# An antibody Fv against Ureaplasma acyl carrier protein

Target, an acyl carrier protein from Ureaplasma: MDVRQTISKIAQQKKINLNQLVNEEANLKTLGIDSLAAMDLIVDIEDALNVRLSDEELVSIQTLGDLIKTFEKHV

Starting heavy-chain and light-chain variable domains: VH: EVQLVESGGGLVQPGGSLRLSCAASGFTFSSSLMSWVRQAPGKGLEWVSVILFEGFINYADSVKGRFTISRHNSKNTLYLQMNSLRAEDTAVYYCARRYDDGLVWGQGTTVTVSS VL: DIVMTQSPSFLSASVGDRVTITCRASQGTARRVAWYQQKPGKAPKLLIYAGNTLQSGVPSRFSGSGSGTEFTLTISSLQPEDFATYYCQQWGSSIIWTFGQGTKLEIK

Computed backbone of the complex, before any changes:
Amino acid sequence: MDVRQTISKIAQQKKINLNQLVNEEANLKTLGIDSLAAMDLIVDIEDALNVRLSDEELVSIQTLGDLIKTFEKHV
Amino acid sequence: EVQLVESGGGLVQPGGSLRLSCAASGFTFSSSLMSWVRQAPGKGLEWVSVILFEGFINYADSVKGRFTISRHNSKNTLYLQMNSLRAEDTAVYYCARRYDDGLVWGQGTTVTVSS
Amino acid sequence: DIVMTQSPSFLSASVGDRVTITCRASQGTARRVAWYQQKPGKAPKLLIYAGNTLQSGVPSRFSGSGSGTEFTLTISSLQPEDFATYYCQQWGSSIIWTFGQGTKLEIK
Repeated sequence: MDVRQTISKIAQQKKINLNQLVNEEANLKTLGIDSLAAMDLIVDIEDALNVRLSDEELVSIQTLGDLIKTFEKHV
Repeated sequence: EVQLVESGGGLVQPGGSLRLSCAASGFTFSSSLMSWVRQAPGKGLEWVSVILFEGFINYADSVKGRFTISRHNSKNTLYLQMNSLRAEDTAVYYCARRYDDGLVWGQGTTVTVSS
Repeated sequence: DIVMTQSPSFLSASVGDRVTITCRASQGTARRVAWYQQKPGKAPKLLIYAGNTLQSGVPSRFSGSGSGTEFTLTISSLQPEDFATYYCQQWGSSIIWTFGQGTKLEIK
């Protein structure tokens, strides 16, 4: 399953701006995604990909690139 | 072995304050999702608050604006500052660490809010 | 908010019986169900996580199953030490830990 496509689909469902997904160095806060919104997004991605991130991985995610890269390690 | 030891409970009057502590060991505390859960006498379990880091904090509606969760990573300690206490806050307060989709619990500390 | 409703609230059974406890979510975000055993005066003990994964040190007579909004905890052959209150718990996309109201299990 393509992680980038999955993230894009879920971001669209949560009404998060998809155009900002092309800038992988963008900090999630700059994209308007606070920590609670980020966790909600991550939980939905985990469920869609049938994976679970560790707490250490969650702490490490600050940018869109971090999010994509971290999930790609699991698929 | 994961160990969570709560302290700081006691008897306090309505409107008063208490600070709970939870000493943690046996895991990497600084990167662990930590939570407080309470249980009123004879009642079920109620989630209170969660913290992963300073930018990742949430509270149950019943305690928002009155309780503050915090942590001191170099001391492996989780805190709950409880202000404007009410009789309804009377409970055993458990420190808990996320373990996959569930929680691993301390033994709890008792808070009694009574005049 | 998701409400987790357990049934039954109270159950009386004999040693050796097969016992089931059901937990139902009010909405379709109940995906990450855990089960706890709590004995009087003690903290809850994790039995099952991720719906059906047995925690280390928990006897194999305990099992979890279910999907969607309905999950079950089963004790295949009830033992005297299984007298306790059992809680289900879910955490979903809103990062709120939601507990069922509990099921008190008495041994006849």

The target site was mostly helical. It ran from the I33–D34 loop along a helix carrying S35, L36, M39, V43 and the acids D40, D44, E46 and D47, then past R52 to a helical stretch at D55–V59. Numbering is sequential along each chain and follows no antibody scheme.

All structures and binding outcomes here were computed, not measured. The starting Fv had no reliable modelled placement on the target. Each round changed the parent sequence, meaning the best design up to that point.

## The heavy-chain and light-chain loops

Round 1 made heavy-chain F56→Y together with light-chain R31→L/S94→I, and the variant was predicted to bind about as well as the parent sequence. A hydroxyl in CDR-H2 and greasier side chains in CDR-L1 and CDR-L3 left the placement uncertain, and the changes were dropped.

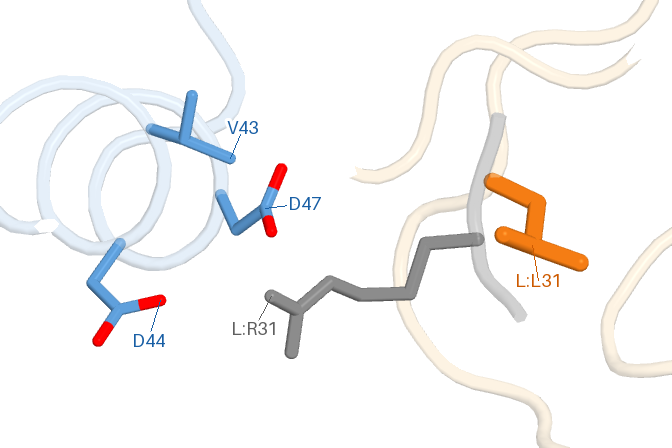
Light-chain R31→L with target V43, D44 and D47, showing the old side chain in gray, the new one in orange and target residues in blue. The close-ups each come from a single predicted structure, whose polar contacts are dashed; a bond that most other predictions lack is treated as absent in the text.

With light-chain R31→N in place in round 2, the binder appeared to match the parent sequence in the prediction. Trading this CDR-L1 charge for a neutral amide gave no dependable contacts, and it was not kept.

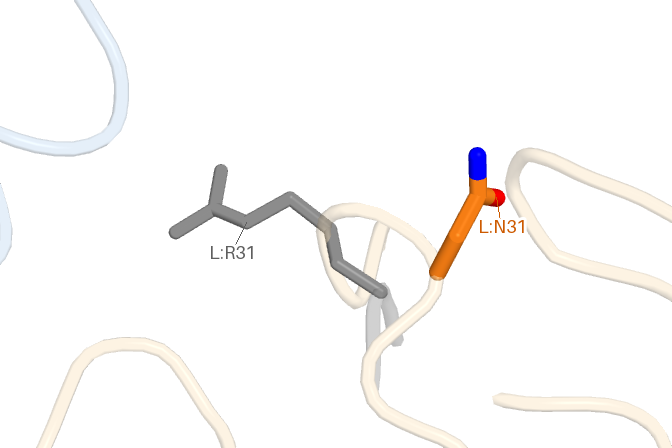
Light-chain R31→N, with the old binder laid onto the new pose and no target residue near enough to draw.

When heavy-chain L33→F was made in round 3, predicted affinity held roughly steady. The ring offered more surface in CDR-H1, but alone it did not settle the Fv on the target, and the parent sequence stood.

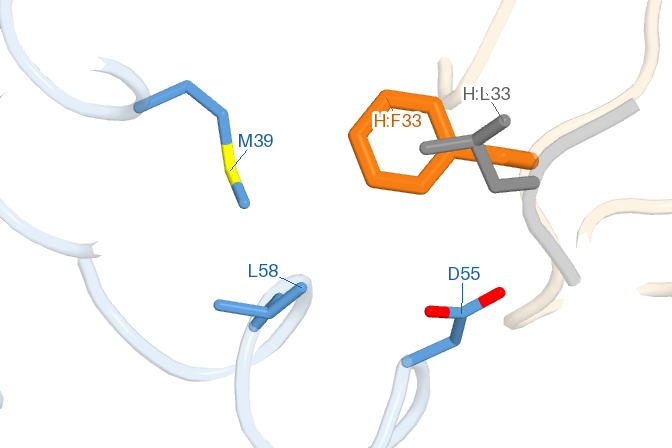
Heavy-chain L33→F with target M39, D55 and L58.

With heavy-chain T28→F and light-chain G92→H in round 4, modelled binding was about the same as for the parent sequence. Rings added to CDR-H1 and CDR-L3 again yielded no trustworthy complex and were set aside.

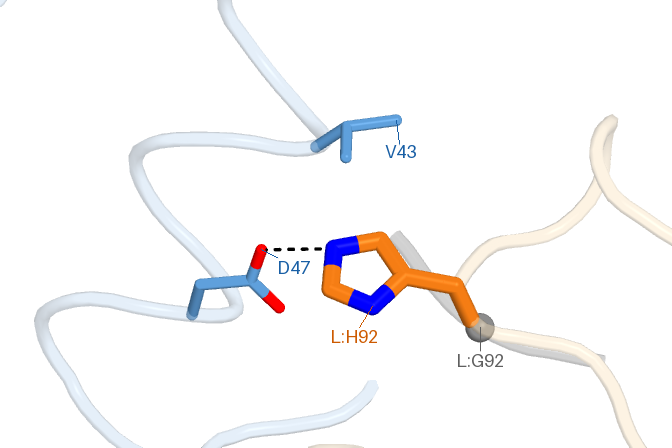
Light-chain G92→H with target V43 and D47, the old binder laid onto the new pose.

The round 5 variant, heavy-chain D100→E with light-chain R32→Y, was also expected to bind about equally well. It lengthened an acid in CDR-H3 and removed a positive charge from CDR-L1 without resolving the placement, and was not kept.

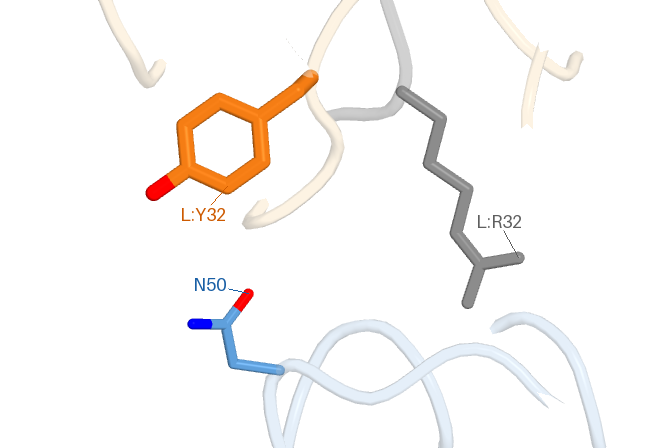
Light-chain R32→Y with target N50, the old binder laid onto the new pose.

With heavy-chain R98→K and light-chain R32→H in round 6, the binder was predicted to underperform the parent sequence. Both changes gave up arginine's guanidinium, a versatile partner for acids. That may have mattered on this acidic target, but no reliable contacts were available to show it.

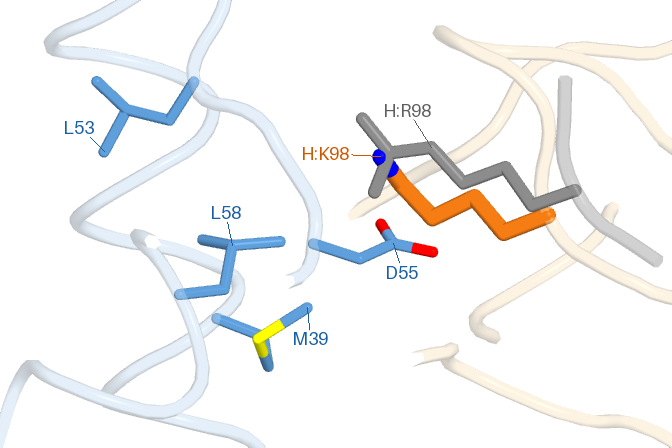
Heavy-chain R98→K with target M39, L53, D55 and L58.

When heavy-chain S32→D/D101→E and light-chain S94→N were made in round 7, computed affinity slipped. The extra negative charge in CDR-H1 could have been unwelcome near target acids, though the uncertain placement left the cause open.

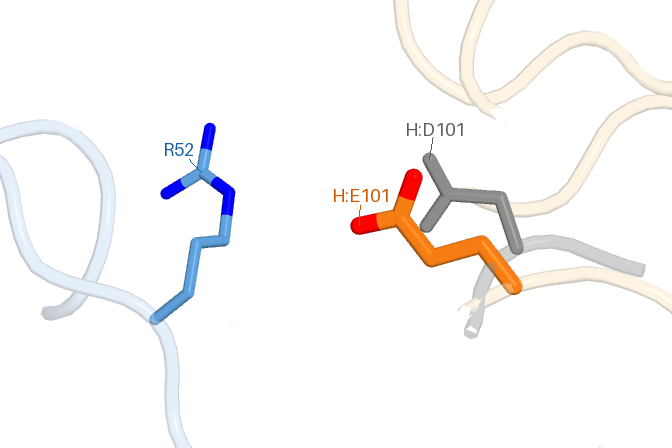
Heavy-chain D101→E with target R52, the old binder laid onto the new pose.

With heavy-chain S31→D/L52→Y in round 8, predicted binding was weaker than for the parent sequence. This added an acid to CDR-H1 and bulk to CDR-H2, with no firm contacts to explain the result. The starting sequence remained the parent.

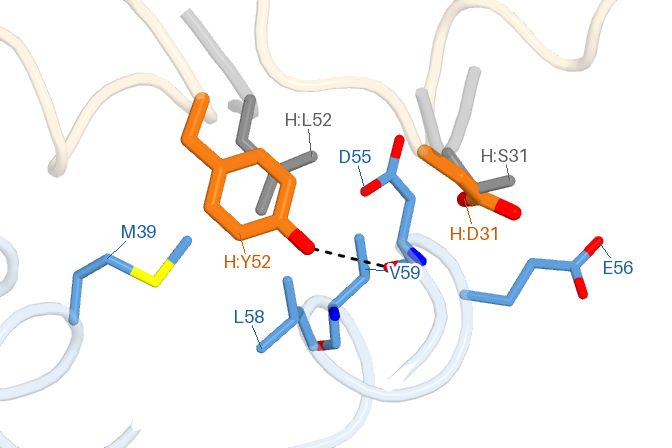
Heavy-chain S31→D/L52→Y with target M39, D55, E56, L58 and V59.

## The target helix from S35 to D47

Round 9 paired heavy-chain G55→Y with light-chain S93→K, and this variant was predicted to bind better. The Fv now had a credible placement. Heavy-chain Y55 in CDR-H2 rested against target S35, where glycine had no side chain to offer. Light-chain K93 in CDR-L3 formed a salt bridge with target D44, despite lying near the like-charged target K14. Holding two separate parts of the helix may have fixed the orientation, but neither change could be credited alone. Both were carried forward.

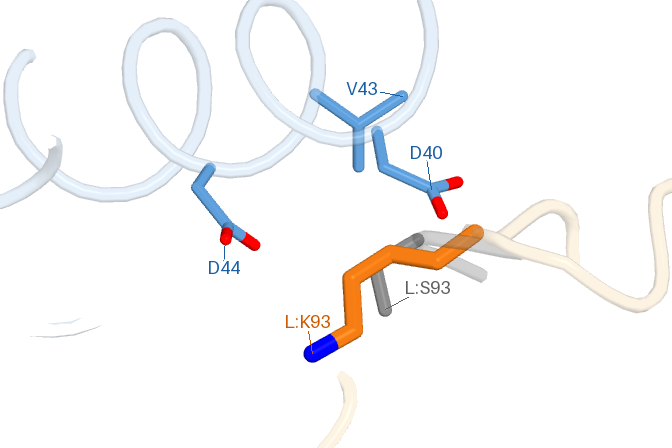
Light-chain S93→K with target D40, V43 and D44.

With light-chain R32→L in round 10, the binder fell far short of the parent sequence in the prediction. The arginine had packed against target V43 and R52 and formed salt bridges with target E46 and D47. With leucine, the reliable placement vanished. The salt bridges probably outweighed any repulsion from target R52. Tyrosine here had made little difference in round 5, perhaps because that parent had no settled interface to lose.

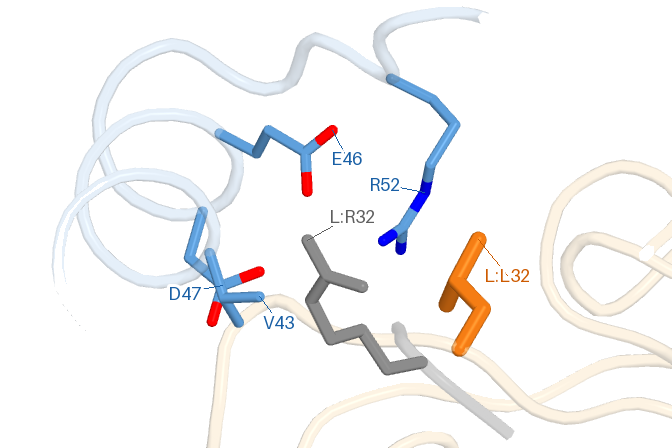
Light-chain R32→L with target V43, E46, D47 and R52.

## Around target M39 and D55–V59

When heavy-chain S31→G/F53→L and light-chain A30→I were made in round 11, predicted affinity fell. In the parent sequence, heavy-chain S31 lay against target E56, heavy-chain F53 against target V59, and light-chain A30 against target D47. The variant could no longer be placed with confidence. Lost packing or crowding by isoleucine might have been responsible, and the set was dropped.

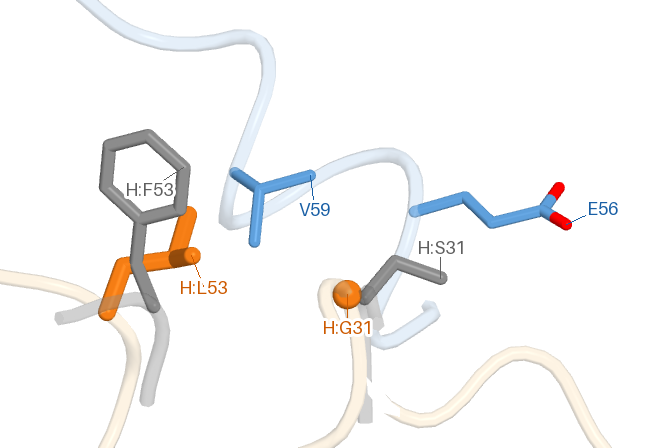
Heavy-chain S31→G/F53→L with target E56 and V59.

With heavy-chain L33→F and light-chain T29→I/I95→L in round 12, modelled binding was stronger than for the parent sequence. Heavy-chain F33 kept the leucine's backbone hydrogen bond to target D55 and added packing against target M39 and D55. Light-chain L95 reached target L36 and M39, where isoleucine had made no lasting contact. Light-chain position 29 had no consistent contact before or after.

Elsewhere, heavy-chain Y55 gained hydrogen bonds to the backbone of target I33 and D34 and packed against D34. Heavy-chain R98 lost its hydrogen bond to the target L53 backbone, and light-chain A30 eased away from target D47. Better coverage of the nonpolar patch plausibly outweighed these losses. Since heavy-chain L33→F alone had been neutral in round 3, any benefit from it probably depended on the other changes. All three were kept.

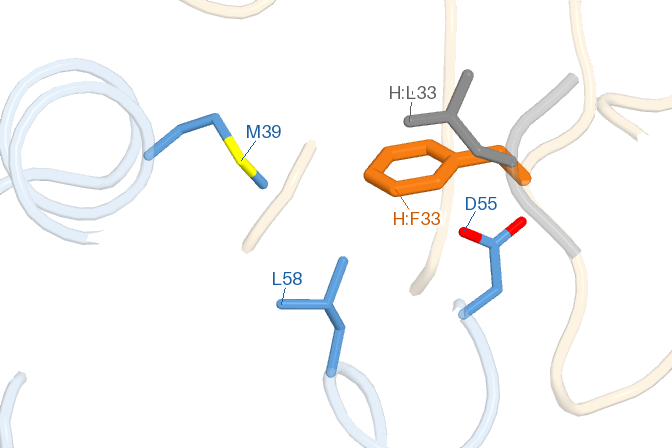
Heavy-chain L33→F with target M39, D55 and L58.

The round 13 variant, heavy-chain S31→Q/N58→D, was predicted to bind far worse. Heavy-chain Q31 still packed against target E56 and added a hydrogen bond between their backbones, while heavy-chain D58 touched target L36 as the asparagine had. Light-chain K93 gained a backbone hydrogen bond with target D40. However, heavy-chain F33 traded target M39 for L58, and heavy-chain Y55 lost its packing and hydrogen bond with target D34. That loosening, or the cost of placing a charge against a leucine, may have outweighed the new bonds.

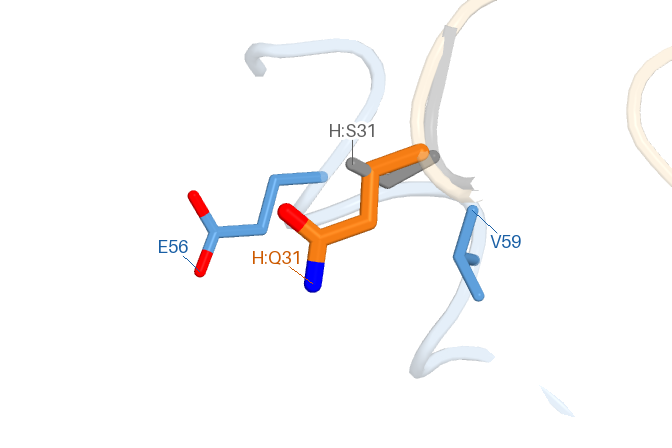
Heavy-chain S31→Q with target E56 and V59.

With heavy-chain F53→N in round 14, the binder was predicted to outbind the parent sequence, and the change was kept. The asparagine packed against target V59 just as the ring had. Heavy-chain F33 gained contact with target L58 but lost its backbone hydrogen bond to target D55, and heavy-chain Y55 lost a backbone hydrogen bond to target S35. These shifts did not clearly explain the gain. A small polar residue may simply have suited this CDR-H2 position, though the leucine tried here in round 11 came with other changes and allowed no clean comparison.

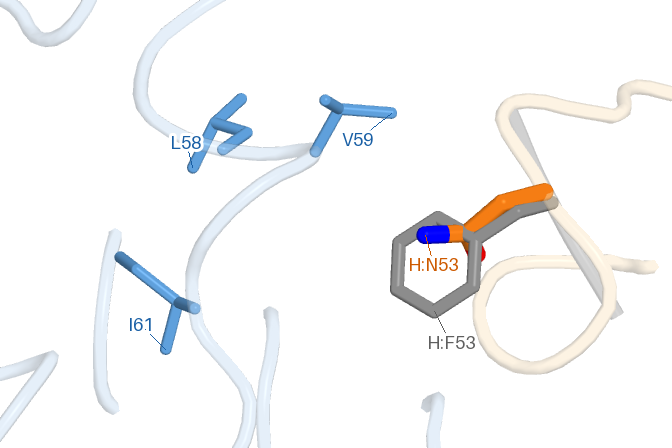
Heavy-chain F53→N with target L58, V59 and I61.

## CDR-H2 and the light-chain edge

When heavy-chain Y55→G/F56→L and light-chain S94→G were made in round 15, computed affinity dropped sharply. Heavy-chain Y55 had packed against target K29, D34, S35 and A38 and hydrogen-bonded to the I33 and D34 backbone, whereas glycine only grazed target S35 and L36. Heavy-chain L56 kept the phenylalanine's contacts with target S35 and M39 and added L36. Light-chain position 94 exchanged packing on target M39 for a backbone hydrogen bond to target D40.

The Fv also shifted. Heavy-chain F33 and L52 left target L58, and heavy-chain N58 left target L36. New contacts with target V59 and R52 apparently did not compensate. Losing the tyrosine was the likeliest cause, although it was not tested alone.

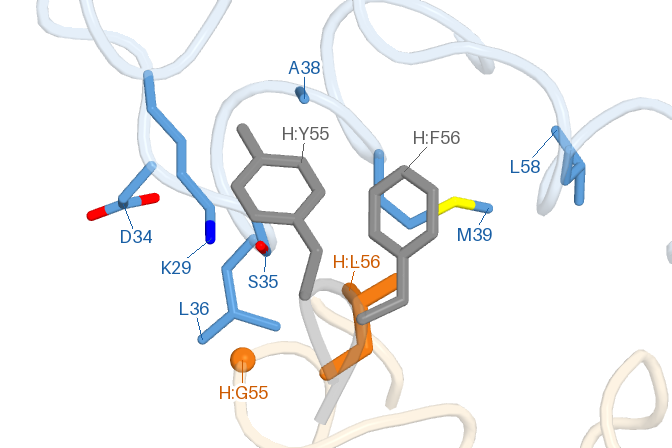
Heavy-chain Y55→G/F56→L with target K29, D34, S35, L36, A38, M39 and L58.

With heavy-chain L52→M and light-chain G92→A in round 16, predicted binding was much weaker than for the parent sequence. The leucine had packed against target L58 and V59, while methionine touched target D55 and V59. Light-chain position 92 only brushed target V43 either way, and heavy-chain Y55 regained its backbone hydrogen bond to target S35. A branched leucine may have fitted the nonpolar pair best, consistent with round 8, but a backbone cost from replacing the glycine could not be excluded.

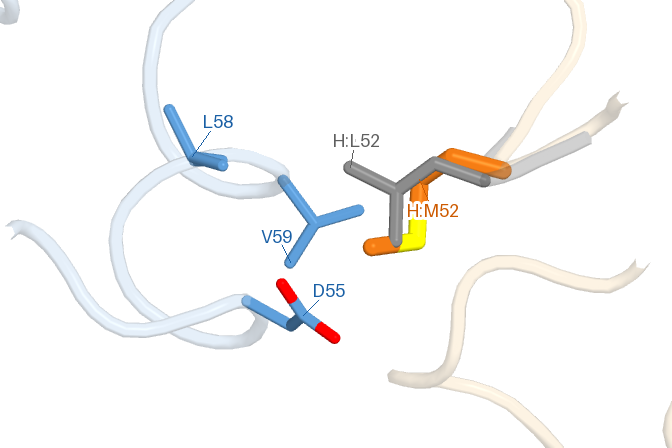
Heavy-chain L52→M with target D55, L58 and V59.

Round 17 combined heavy-chain Y99→H with light-chain A30→S/R31→N, and the variant was expected to bind about the same. Heavy-chain position 99 had no persistent contact in either form. Light-chain A30 had only skimmed target D47, and light-chain R31 had made no steady contact. Their replacements both hydrogen-bonded to target R52, and light-chain R32 gained packing there. Such bonds may merely have replaced bonds to water, and the changes were not kept.

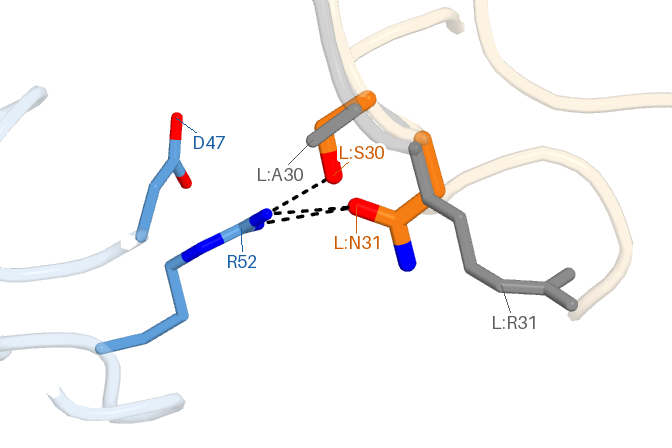
Light-chain A30→S/R31→N with target D47 and R52.

## The resulting interface

The best design came from round 14 and carried heavy-chain L33→F/F53→N/G55→Y and light-chain T29→I/S93→K/I95→L. It was predicted to bind far better than the start, with moderate confidence in the modelled interface.

Its sequence: VH: EVQLVESGGGLVQPGGSLRLSCAASGFTFSSSFMSWVRQAPGKGLEWVSVILNEYFINYADSVKGRFTISRHNSKNTLYLQMNSLRAEDTAVYYCARRYDDGLVWGQGTTVTVSS VL: DIVMTQSPSFLSASVGDRVTITCRASQGIARRVAWYQQKPGKAPKLLIYAGNTLQSGVPSRFSGSGSGTEFTLTISSLQPEDFATYYCQQWGKSLIWTFGQGTKLEIK

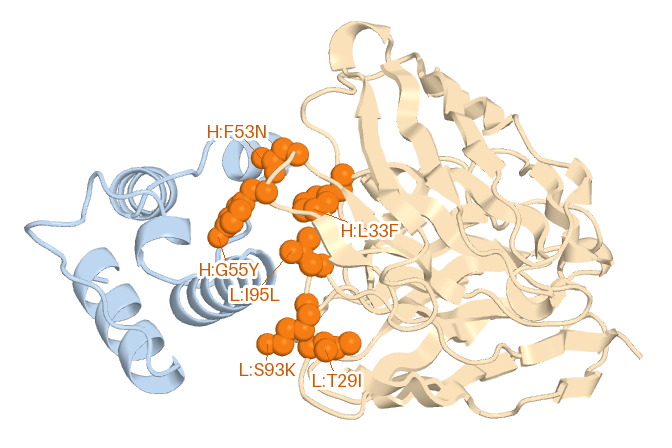
The whole final complex, with the target in pale blue, the binder in pale orange and side chains that differ from the start as orange spheres.

## What this target wants from a binder

The predictions favored nonpolar coverage of two patches. Heavy-chain F56 and light-chain L95 covered the region around target S35, L36 and M39, helped by heavy-chain N58 and light-chain S94 and I96. Heavy-chain F33 and L52 covered target L58, with L52 and a small polar N53 against target V59. At heavy-chain 55, the predictions favored a tyrosine able to pack against the target I33–D34 loop and hydrogen-bond to its backbone.

Around this core, they favored complementary charges. Light-chain R32 pairing with target E46 and D47 had the clearest support. Heavy-chain R98 paired with target D55, and heavy-chain D101 with target R52. Light-chain K93 ended up packed against target D40 without its earlier salt bridge, so its charge was less clearly needed.

The predictions argued most directly against a leucine in place of light-chain R32. They also disfavored variants that removed heavy-chain Y55, replaced heavy-chain S31 or L52, or added acids to CDR-H1 or CDR-H2, although those changes always came with others. Extra hydrogen bonds to target R52 or E56 came with no predicted gain, and preserving the core packing appeared to matter more.